Designing a nanobody against an indolethylamine N-methyltransferase-like protein

The target was an indolethylamine N-methyltransferase-like protein from the spadefoot toad family Pelobatidae, and the sequence used may represent one domain of it.

Target sequence: MSSTDLKYYHEHHFESKQFLDAYCSPKADECLLKDVVENPMNCLQKELITGHIHGDMLIDISIGPNICHLMPICKFFKEITVLKFNDLCITELKKWLNSHEEAYDWSHASNLMLDLEEKSGGKQAIEELLKSKIKRVLKCDLSKDSLTDPIVLPKADCIISAWAMETINKDKNDYIINFRKISSLLKPGGRLILFGSFNVSYYIVAGHKYGAVTYDEEFLRKVLKDEEYLTEVFQVKDRETPTDYVDYEKTVFVIALKQREG

The binder was a nanobody, a single antibody domain with the binding loops CDR1, CDR2 and CDR3.

Starting nanobody sequence: QVQLQESGGGLVQPGGSLTLSCAASGYTSEVLVAGWFRQAPGKENEGVAAIIVDFGFATYADSVKGRFTISRDNAKDTVYLRMNSLKPEDTAIYYCASLRPDSDDPRPELYWGQGTQVTVSS

Predicted starting complex, target first:
């Protein structure tokens, strides 16, 4: 069969625990642990400390059952709504939310949250805080005009998205269409936080090759500009060490302000 | 209403040390971020140090790294700035600030203290 037989995260069986092991665990290749777990959490803390990012509702739109990027940001919002495109990822996330004995162990990520105060109760306290903030987990259907259909939510104060845009889009047209759907969930004056990768075409989960949309910095800057976002942060970082799991060359961290009622 | 009050300022010789305190009173609520700013004569307000409360993540202006340390006592809702190796360029009014909910509106707002003078001269 041709390269058109690639699997896609939102359409196919997705081995959630093996994804976490390969990309998010202490056993992951050095560049992945750094770029997927450590750097996003550090980048977020550096921006959150300025006091400009906070509000009532945060929407998370990210690949897999990942929650490590939510640890530094959760205290700055009253509630979090999580959007997922794969049922197996929702199942895995709910095991963690319900403290199931087979839930994924995030202690390596919570340990990065620095020295916790007595009021917080250590690393377990950050995980409990995050669980208390996640009010709903929704399955999204990309065929619908609204990602939350049939549920109607108030527009969010902030949207955070970690590598969902690479993995739910088959080409740049899909990217633009789905970016607009995501943007429609955000208040004017709200902030969009993106973690992305440039020049990726595939990634591997459980021995299977999954497709990703290939794009570069010029494309992303144009999408943000055309969709009327003011870029406040745009940081690009090279991959420092090799990995066989994913063909990315660079990661990008964006904070962008939605300028007007759309 | 949260009220922030700085103390610990004063006159010190170059190379000396001071510790500033910022105590909060009134309505106590979850503090997200606490920090210190300063305004030198004829200059704009400058961020000096900040900390994410409960996480302990701190950041510093380049001009004070290695010399100043921010810390917080959560039980007393008090933020400290320990300033070592003081230079004449550190002379300024120092203000504390914190991001926390208002008693009438649960959305976080930034609250400021009154300021305390630090003067570094021989």
């Amino acid at each position: 069969m041709s390269s058109t037989d690639l699997k896609y995260y939102h359409e196919h069986h997705f081995e959630s625990k093996q994804f976490l092991d390969a990309y998010c665990s202490p056993k992951a290749d050095e560049c992945l642990l750094k770029d997927v777990v450590e750097n996003p959490m550090n980048c977020l803390q550096k921006e959150l400390i300025t006091g400009h990012i906070h509000g009532d509702m945060l929407i998370d739109i990210s690949i897999g059952p990942n929650i490590c990027h939510l640890m530094p940001i959760c205290k700055f919002f009253k509630e979090i709504t999580v959007l997922k495109f794969n049922d197996l990822c929702i199942t895995e996330l709910k095991k963690w939310l319900n403290s199931h004995e087979e839930a994924y162990d995030w202690s390596h990520a919570s340990n990065l949250m620095l020295d916790l105060e007595e009021k917080s109760g250590g690393k377990q306290a950050i995980e409990e805080l995050l669980k208390s903030k996640i009010k709903r987990v929704l399955k999204c259907d990309l065929s619908k005009d609204s990602l939350t259909d049939p549920i109607v939510l108030p527009k969010a104060d902030c949207i955070i998205s970690a590598w969902a845009m690479e993995t739910i889009n088959k080409d740049k047209n899909d990217y633009i269409i789905n970016f607009r759907k995501i943007s429609s969930l955000l208040k004017p004056g709200g902030r969009l936080i993106l973690f992305g990768s440039f020049n990726v075409s595939y990634y591997i989960v459980a021995g299977h090759k999954y497709g990703a949309v290939t794009y570069d910095e010029e494309f992303l800057r144009k999408v943000l500009k055309d969709e009327e976002y003011l870029t406040e942060v745009f940081q690009v970082k090279d991959r420092e060490t090799p990995t066989d799991y994913v063909d990315y060359e660079k990661t990008v961290f964006v904070i962008a302000l939605k300028q007007r009622e759309g | 209403q949260v009220q922030l009050q700085e103390s610990g300022g004063g006159l010190v010789q170059p190379g000396g040390s001071l510790t500033l305190s910022c105590a909060a009173s009134g309505y106590t609520s979850e503090v997200l971020v606490a920090g210190w700013f300063r305004q030198a004569p004829g200059k704009e307000n400058e961020g000096v140090a900040a900390i994410i409360v409960d996480f302990g993540f701190a950041t510093y202006a380049d001009s004070v790294k290695g010399r100043f340390t921010i810390s917080r006592d959560n039980a007393k809702d008090t933020v400290y700035l320990r300033m070592n190796s003081l230079k004449p360029e550190d002379t300024a009014i120092y203000y504390c600030a914190s991001l926390r909910p208002d008693s009438d509106d649960p959305r976080p707002e930034l609250y400021w203290g009154q300021g305390t003078q630090v003067t570094v001269s021989s």

The site on the target combined helical residues, including Q45, K46, I49, P72, K75, F76, M113 and I126, with loop residues such as G51, H54, F77, K78, D115, E117 and E118. Residues are numbered sequentially along each chain, without an antibody numbering scheme.

In the starting model, nanobody residues V33, A50, I52, F57 and T59 gathered around target I49, while L32, V33 and I52 lay against target F76. The nanobody's F55 sat among target P72, K75, M113 and I126, and its D54 formed a salt bridge with target K75. CDR3 reached target G51, H54 and D56.

Every structure here was computed, and each verdict reflects a prediction about the interface, with no affinity measured. Each mutant was compared with the parent sequence, meaning the best design up to that point.

1. The first mutant combined V to W at position 31 in CDR1 with R to H at position 107 in CDR3. It was predicted to bind far worse, and the starting design remained the parent sequence. V31 had only grazed target K75, while R107 had formed a salt bridge with target D56, close to the like charge of target K187. The mutant could not be placed reliably, so its contacts were unknown. Tryptophan may have been too bulky, or the shorter, mostly neutral histidine may have given up the salt bridge, but the two effects could not be separated.

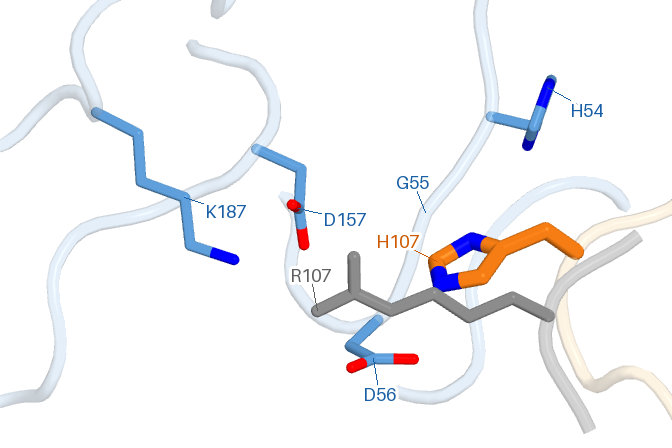
R to H at position 107, with the old side chain in gray, the new one in orange, and target H54, G55, D56, D157 and K187 in blue. Throughout, dashed lines are the polar contacts of just the one model drawn; some don't hold up in repeat predictions, and the text doesn't count them.

2. The next mutation was P to G at position 106 in CDR3. Its predicted effect was negative, and it was dropped. Proline had made no consistent contact with the target, and glycine merely brushed target K78. Elsewhere, nanobody L99 gained packing against target F76 and nanobody D105 gained a backbone hydrogen bond to target K78, but the backbone hydrogen bond between nanobody V53 and target K75 disappeared. Proline restricts a backbone and glycine frees it, so a looser loop may have cost more than the new contacts returned.

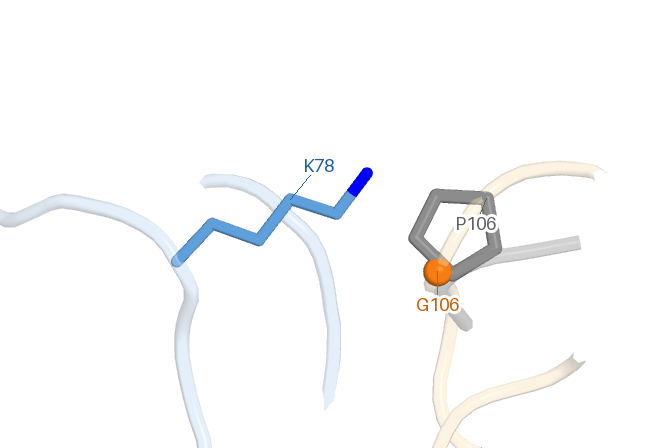
P to G at position 106, shown with target K78.

3. V to R at position 33 in CDR1 came together with F to I at position 57 in CDR2. By the model, this mutant was much less likely to bind, and neither mutation was kept. V33 had rested against target I49 and F76, and F57 against target Q45, K46 and I49. No dependable arrangement of the new complex emerged. Arginine would have brought a long, charged side chain into a hydrophobic patch, and isoleucine would have removed a broad aromatic face. Either could have been responsible.

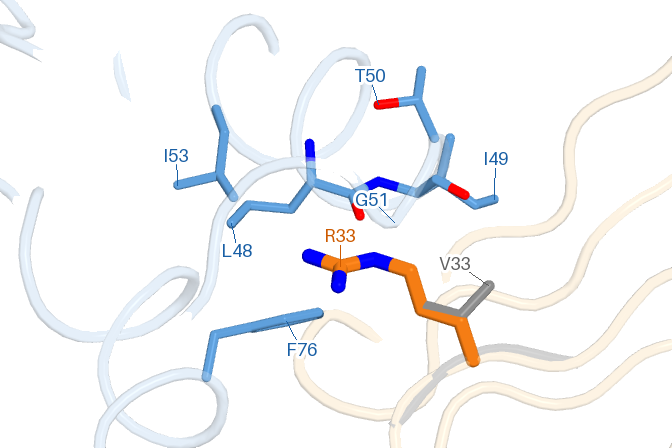
V to R at position 33, laid onto the parent's pose, with target L48, I49, T50, G51, I53 and F76.

4. In CDR3, the mutation P to M at position 101 was predicted to boost binding, and it entered the parent sequence. Proline had lacked any lasting target contact, and methionine touched target K75 only lightly. The nanobody shifted on the target, however, so that its P106 met target D56 and its R107 was no longer near target K187. Relief of that charge repulsion, or a change in loop shape, may have helped. The methionine's own faint contact did not explain the gain.

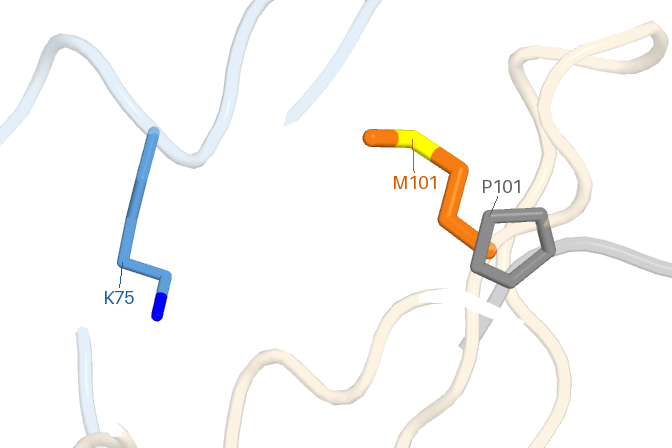
P to M at position 101, shown with target K75.

5. This mutant carried A to K at position 58 in CDR2. It was predicted to bind better and became the parent sequence, now holding K58 and M101. Alanine had scarcely reached target I49, whereas lysine formed a salt bridge with target E117. That glutamate lay in an acidic target loop with D115 and E118. A long, positively charged side chain probably suited the position because it could reach a negative surface that alanine could not.

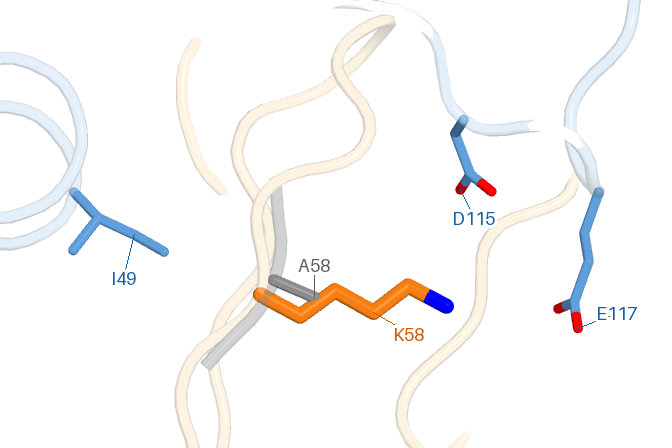
A to K at position 58, shown with target I49, D115 and E117.

6. T to A at position 59 in CDR2 was paired with L to H at position 99 in CDR3. The predicted effect was strongly negative, and the parent sequence stood. T59 had been part of the cluster around target I49, and L99 had lain against target G51. The model found no trustworthy placement for the mutant. Alanine may have left I49 less well covered, and the polar histidine ring may have fitted poorly where leucine had approached the target backbone. Neither mutation was tested alone.

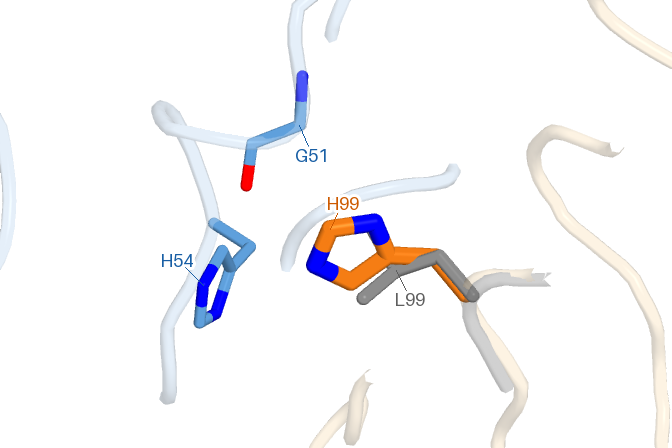
L to H at position 99, shown with target G51 and H54.

7. Another mutant joined F to S at position 55 in CDR2 with P to H at position 108 in CDR3. The pair was predicted to diminish binding greatly and was discarded. F55 had nestled among target P72, K75, M113 and I126, and P108 had leaned on target H54. How the mutant would sit was left uncertain. A small, polar serine could hardly fill the largely hydrophobic space occupied by phenylalanine, which offered a plausible explanation, although replacing the proline could also have disturbed CDR3.

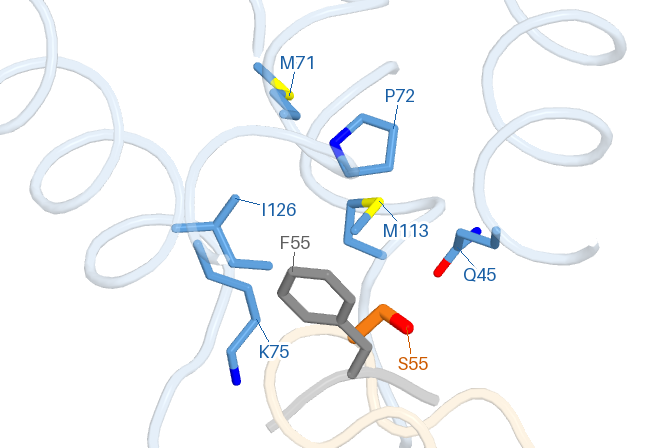
F to S at position 55, laid onto the parent's pose, with target Q45, M71, P72, K75, M113 and I126.

8. With M to Q at position 101, the nanobody was predicted to bind worse, so methionine stayed. In the parent, this CDR3 methionine had made light contact with target K75, F76 and F77. Glutamine only skimmed target K78, and an added salt bridge between nanobody K58 and target E118 did not make up the difference. Since glutamine is similar in length but more polar, the result suggested that a hydrophobic side chain was better suited to the neighborhood of the target's phenylalanines.

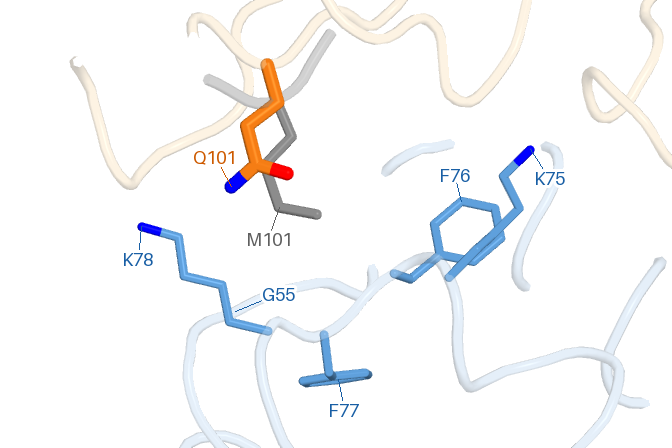
M to Q at position 101, shown with target G55, K75, F76, F77 and K78.

9. The mutation D to V at position 54 in CDR2 made the nanobody far less likely to bind, by the model, and it was not retained. Aspartate had formed a salt bridge with target K75, and with valine the complex had no reliable predicted structure. Because this was a single mutation, the loss could be assigned to position 54. The missing charge pair was the simplest explanation, though a branched valine might also have strained the loop.

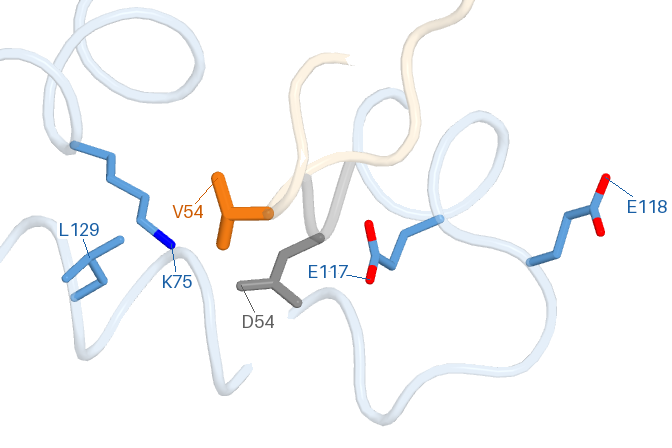
D to V at position 54, shown with target K75, E117, E118 and L129.

10. Next came D to E at position 105 in CDR3. Predicted binding was essentially unchanged, and the parent sequence kept its aspartate. A glancing contact with target K78 became a backbone hydrogen bond, while nanobody P106 lost its packing against target D56. The mutation preserved the negative charge and added only a methylene group, and the small gain and loss may have offset each other.

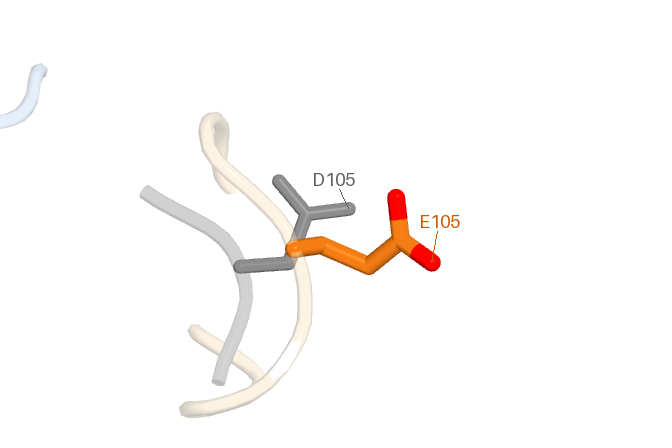
D to E at position 105, with no target residue near enough to be drawn.

11. In CDR1, L to D at position 32 was predicted to diminish binding sharply, and leucine was retained. L32 had packed against target K75 and F76. Aspartate still met F76 and even formed a salt bridge with K75, but the nanobody moved. Its A50 lost target I49, and its I52 left target I49 and F76 for L48. New contacts also appeared between nanobody F37 and target I49, and between nanobody F57 and target L112. Placing a charge beside F76 appeared to have disrupted the hydrophobic center of the interface, at a cost that the new salt bridge did not repay.

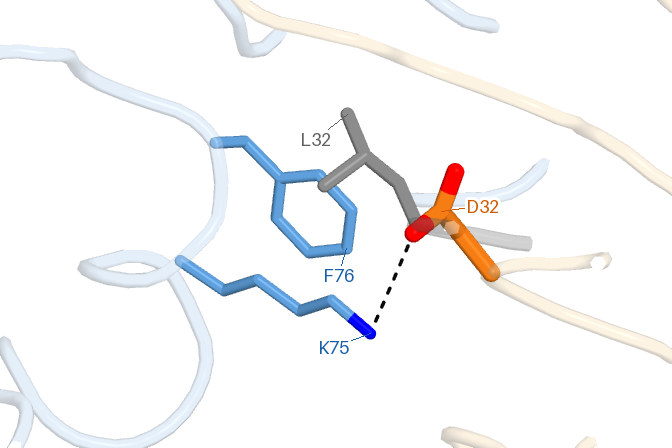
L to D at position 32, shown with target K75 and F76.

12. The mutation S to T at position 103 in CDR3 had a roughly neutral predicted effect and was not carried forward. Serine and threonine each made a backbone hydrogen bond to target K78. Both are small residues bearing a hydroxyl group, and the extra methyl group of threonine apparently found nothing useful to touch and nothing to collide with.

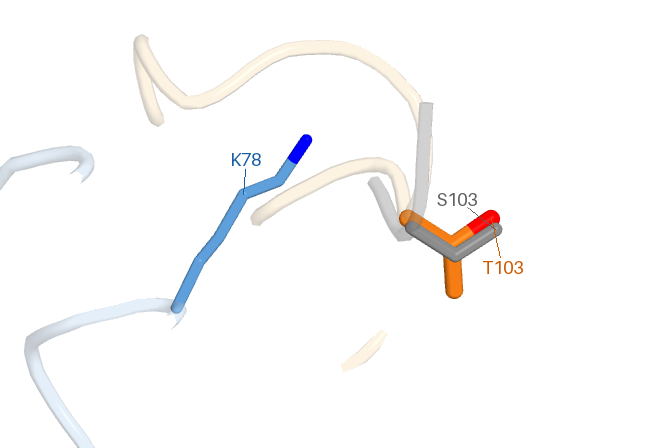
S to T at position 103, shown with target K78.

13. A mutant with G to F at position 56 in CDR2 was predicted to bind worse, leaving the parent sequence as it was. The glycine backbone had been hydrogen bonded to the backbone of target M113. Phenylalanine packed against target L114 and D115 instead. Glycine permits close approach and backbone angles that other residues find difficult, so the added ring probably came at the expense of a more valuable fit between the main chains.

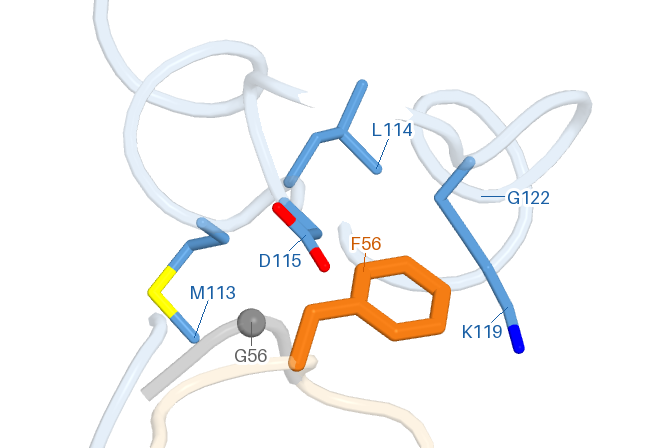
G to F at position 56, shown with target M113, L114, D115, K119 and G122.

14. K to R at position 58 in CDR2 was combined with D to R at position 105 in CDR3. The predicted effect was positive, and both mutations passed into the parent sequence. Where lysine had paired with target E117, R58 formed salt bridges with target D115, E117 and E118 and also packed against E117. At position 105, a light touch on target K78 became a backbone hydrogen bond. Nanobody M101 gained packing against target F77, and nanobody P106 lost target D56. Arginine's broad guanidinium group seemed well matched to the acidic loop, and a similar bond to K78 had brought no net gain with E105. Those observations pointed toward position 58, but the improvement could be credited only to the pair.

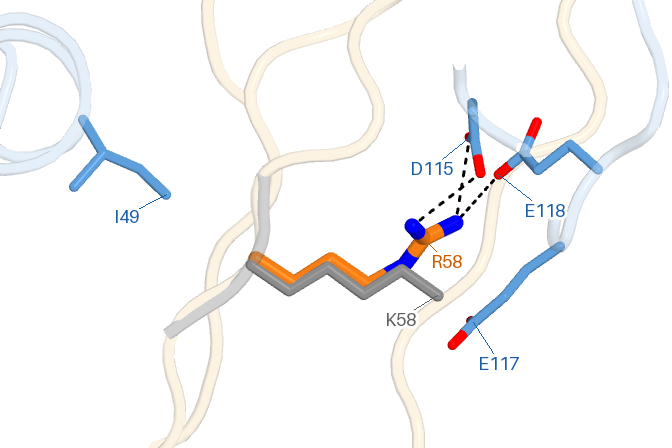
K to R at position 58, shown with target I49, D115, E117 and E118.

15. The mutation F to V at position 57 in CDR2 had a large negative predicted effect and was rejected. The phenylalanine ring had spread across Q45, K46 and I49 on a target helix, and with valine the model could not settle on a convincing complex. Valine is hydrophobic too, but it was probably too short to cover that surface. This agreed with mutant 3, where another smaller, branched residue had replaced F57, and here no second mutation clouded the result.

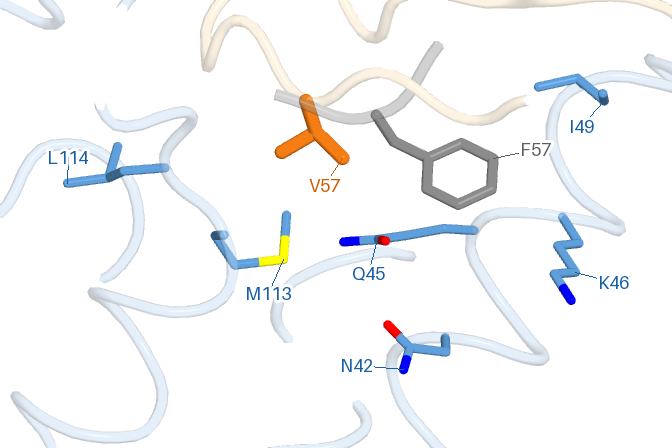
F to V at position 57, shown with target N42, Q45, K46, I49, M113 and L114.

16. With R to T at position 58, the nanobody was less likely to bind, by the model, and arginine stayed. The salt bridges to target D115, E117 and E118 gave way to a marginal contact with target I49. Nanobody G56 also lost its backbone bond to target M113, and nanobody R107 again lay near the positive charge of target K187. Short, neutral threonine thus resembled the original alanine, supporting the inference that this position benefited from reach and positive charge.

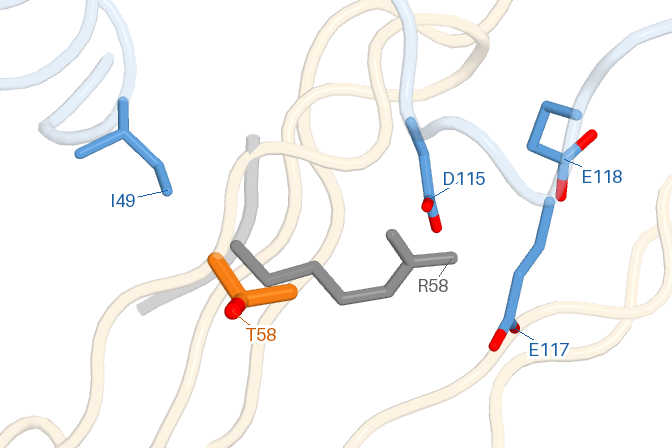
R to T at position 58, shown with target I49, D115, E117 and E118.

The best design overall was mutant 14, which differed from the start by A to R at position 58, P to M at position 101 and D to R at position 105. It was predicted to bind far better than the starting nanobody, and its interface was modelled with confidence.

Final nanobody sequence: QVQLQESGGGLVQPGGSLTLSCAASGYTSEVLVAGWFRQAPGKENEGVAAIIVDFGFRTYADSVKGRFTISRDNAKDTVYLRMNSLKPEDTAIYYCASLRMDSDRPRPELYWGQGTQVTVSS

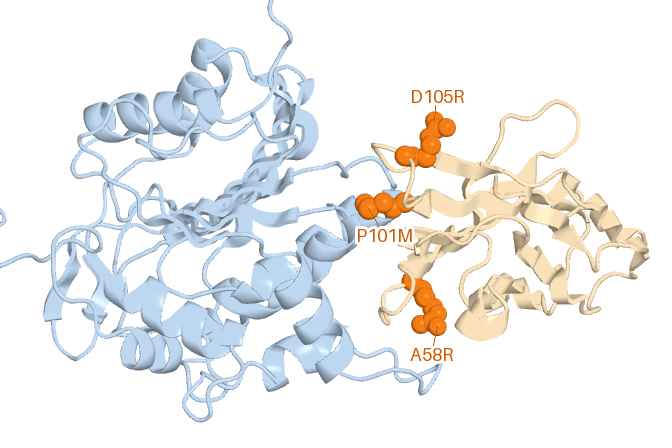
The whole final complex, with the target in pale blue, the nanobody in pale orange, and the side chains that differ from the start as orange spheres.

Against this target, the predictions favored a largely hydrophobic center, with nanobody L32, V33, A50, I52, F57 and T59 covering target I49 and F76. They preferred the aromatic ring at position 57, and F55 filled the space by target P72, M113 and I126, although it was never mutated alone. Around that center they favored complementary charges: aspartate at position 54 for target K75, and a long positive side chain at position 58, arginine in the best design, for target D115, E117 and E118. Glycine at position 56 kept the backbone bond to target M113.

In CDR3, the predictions favored methionine at position 101, which finally lay against target F76, F77 and K78, and proline over glycine at position 106. Nanobody L99 and P108 covered target H54, while positions 103 and 105 tolerated the substitutions tried. The changes to avoid, by the model, were a negative charge at position 32, loss of the aspartate at 54, bulk at 56, a small branched residue at 57 and a short neutral one at 58. New contacts did not raise predicted binding when they came at the expense of the central packing or the backbone bonds of CDR2.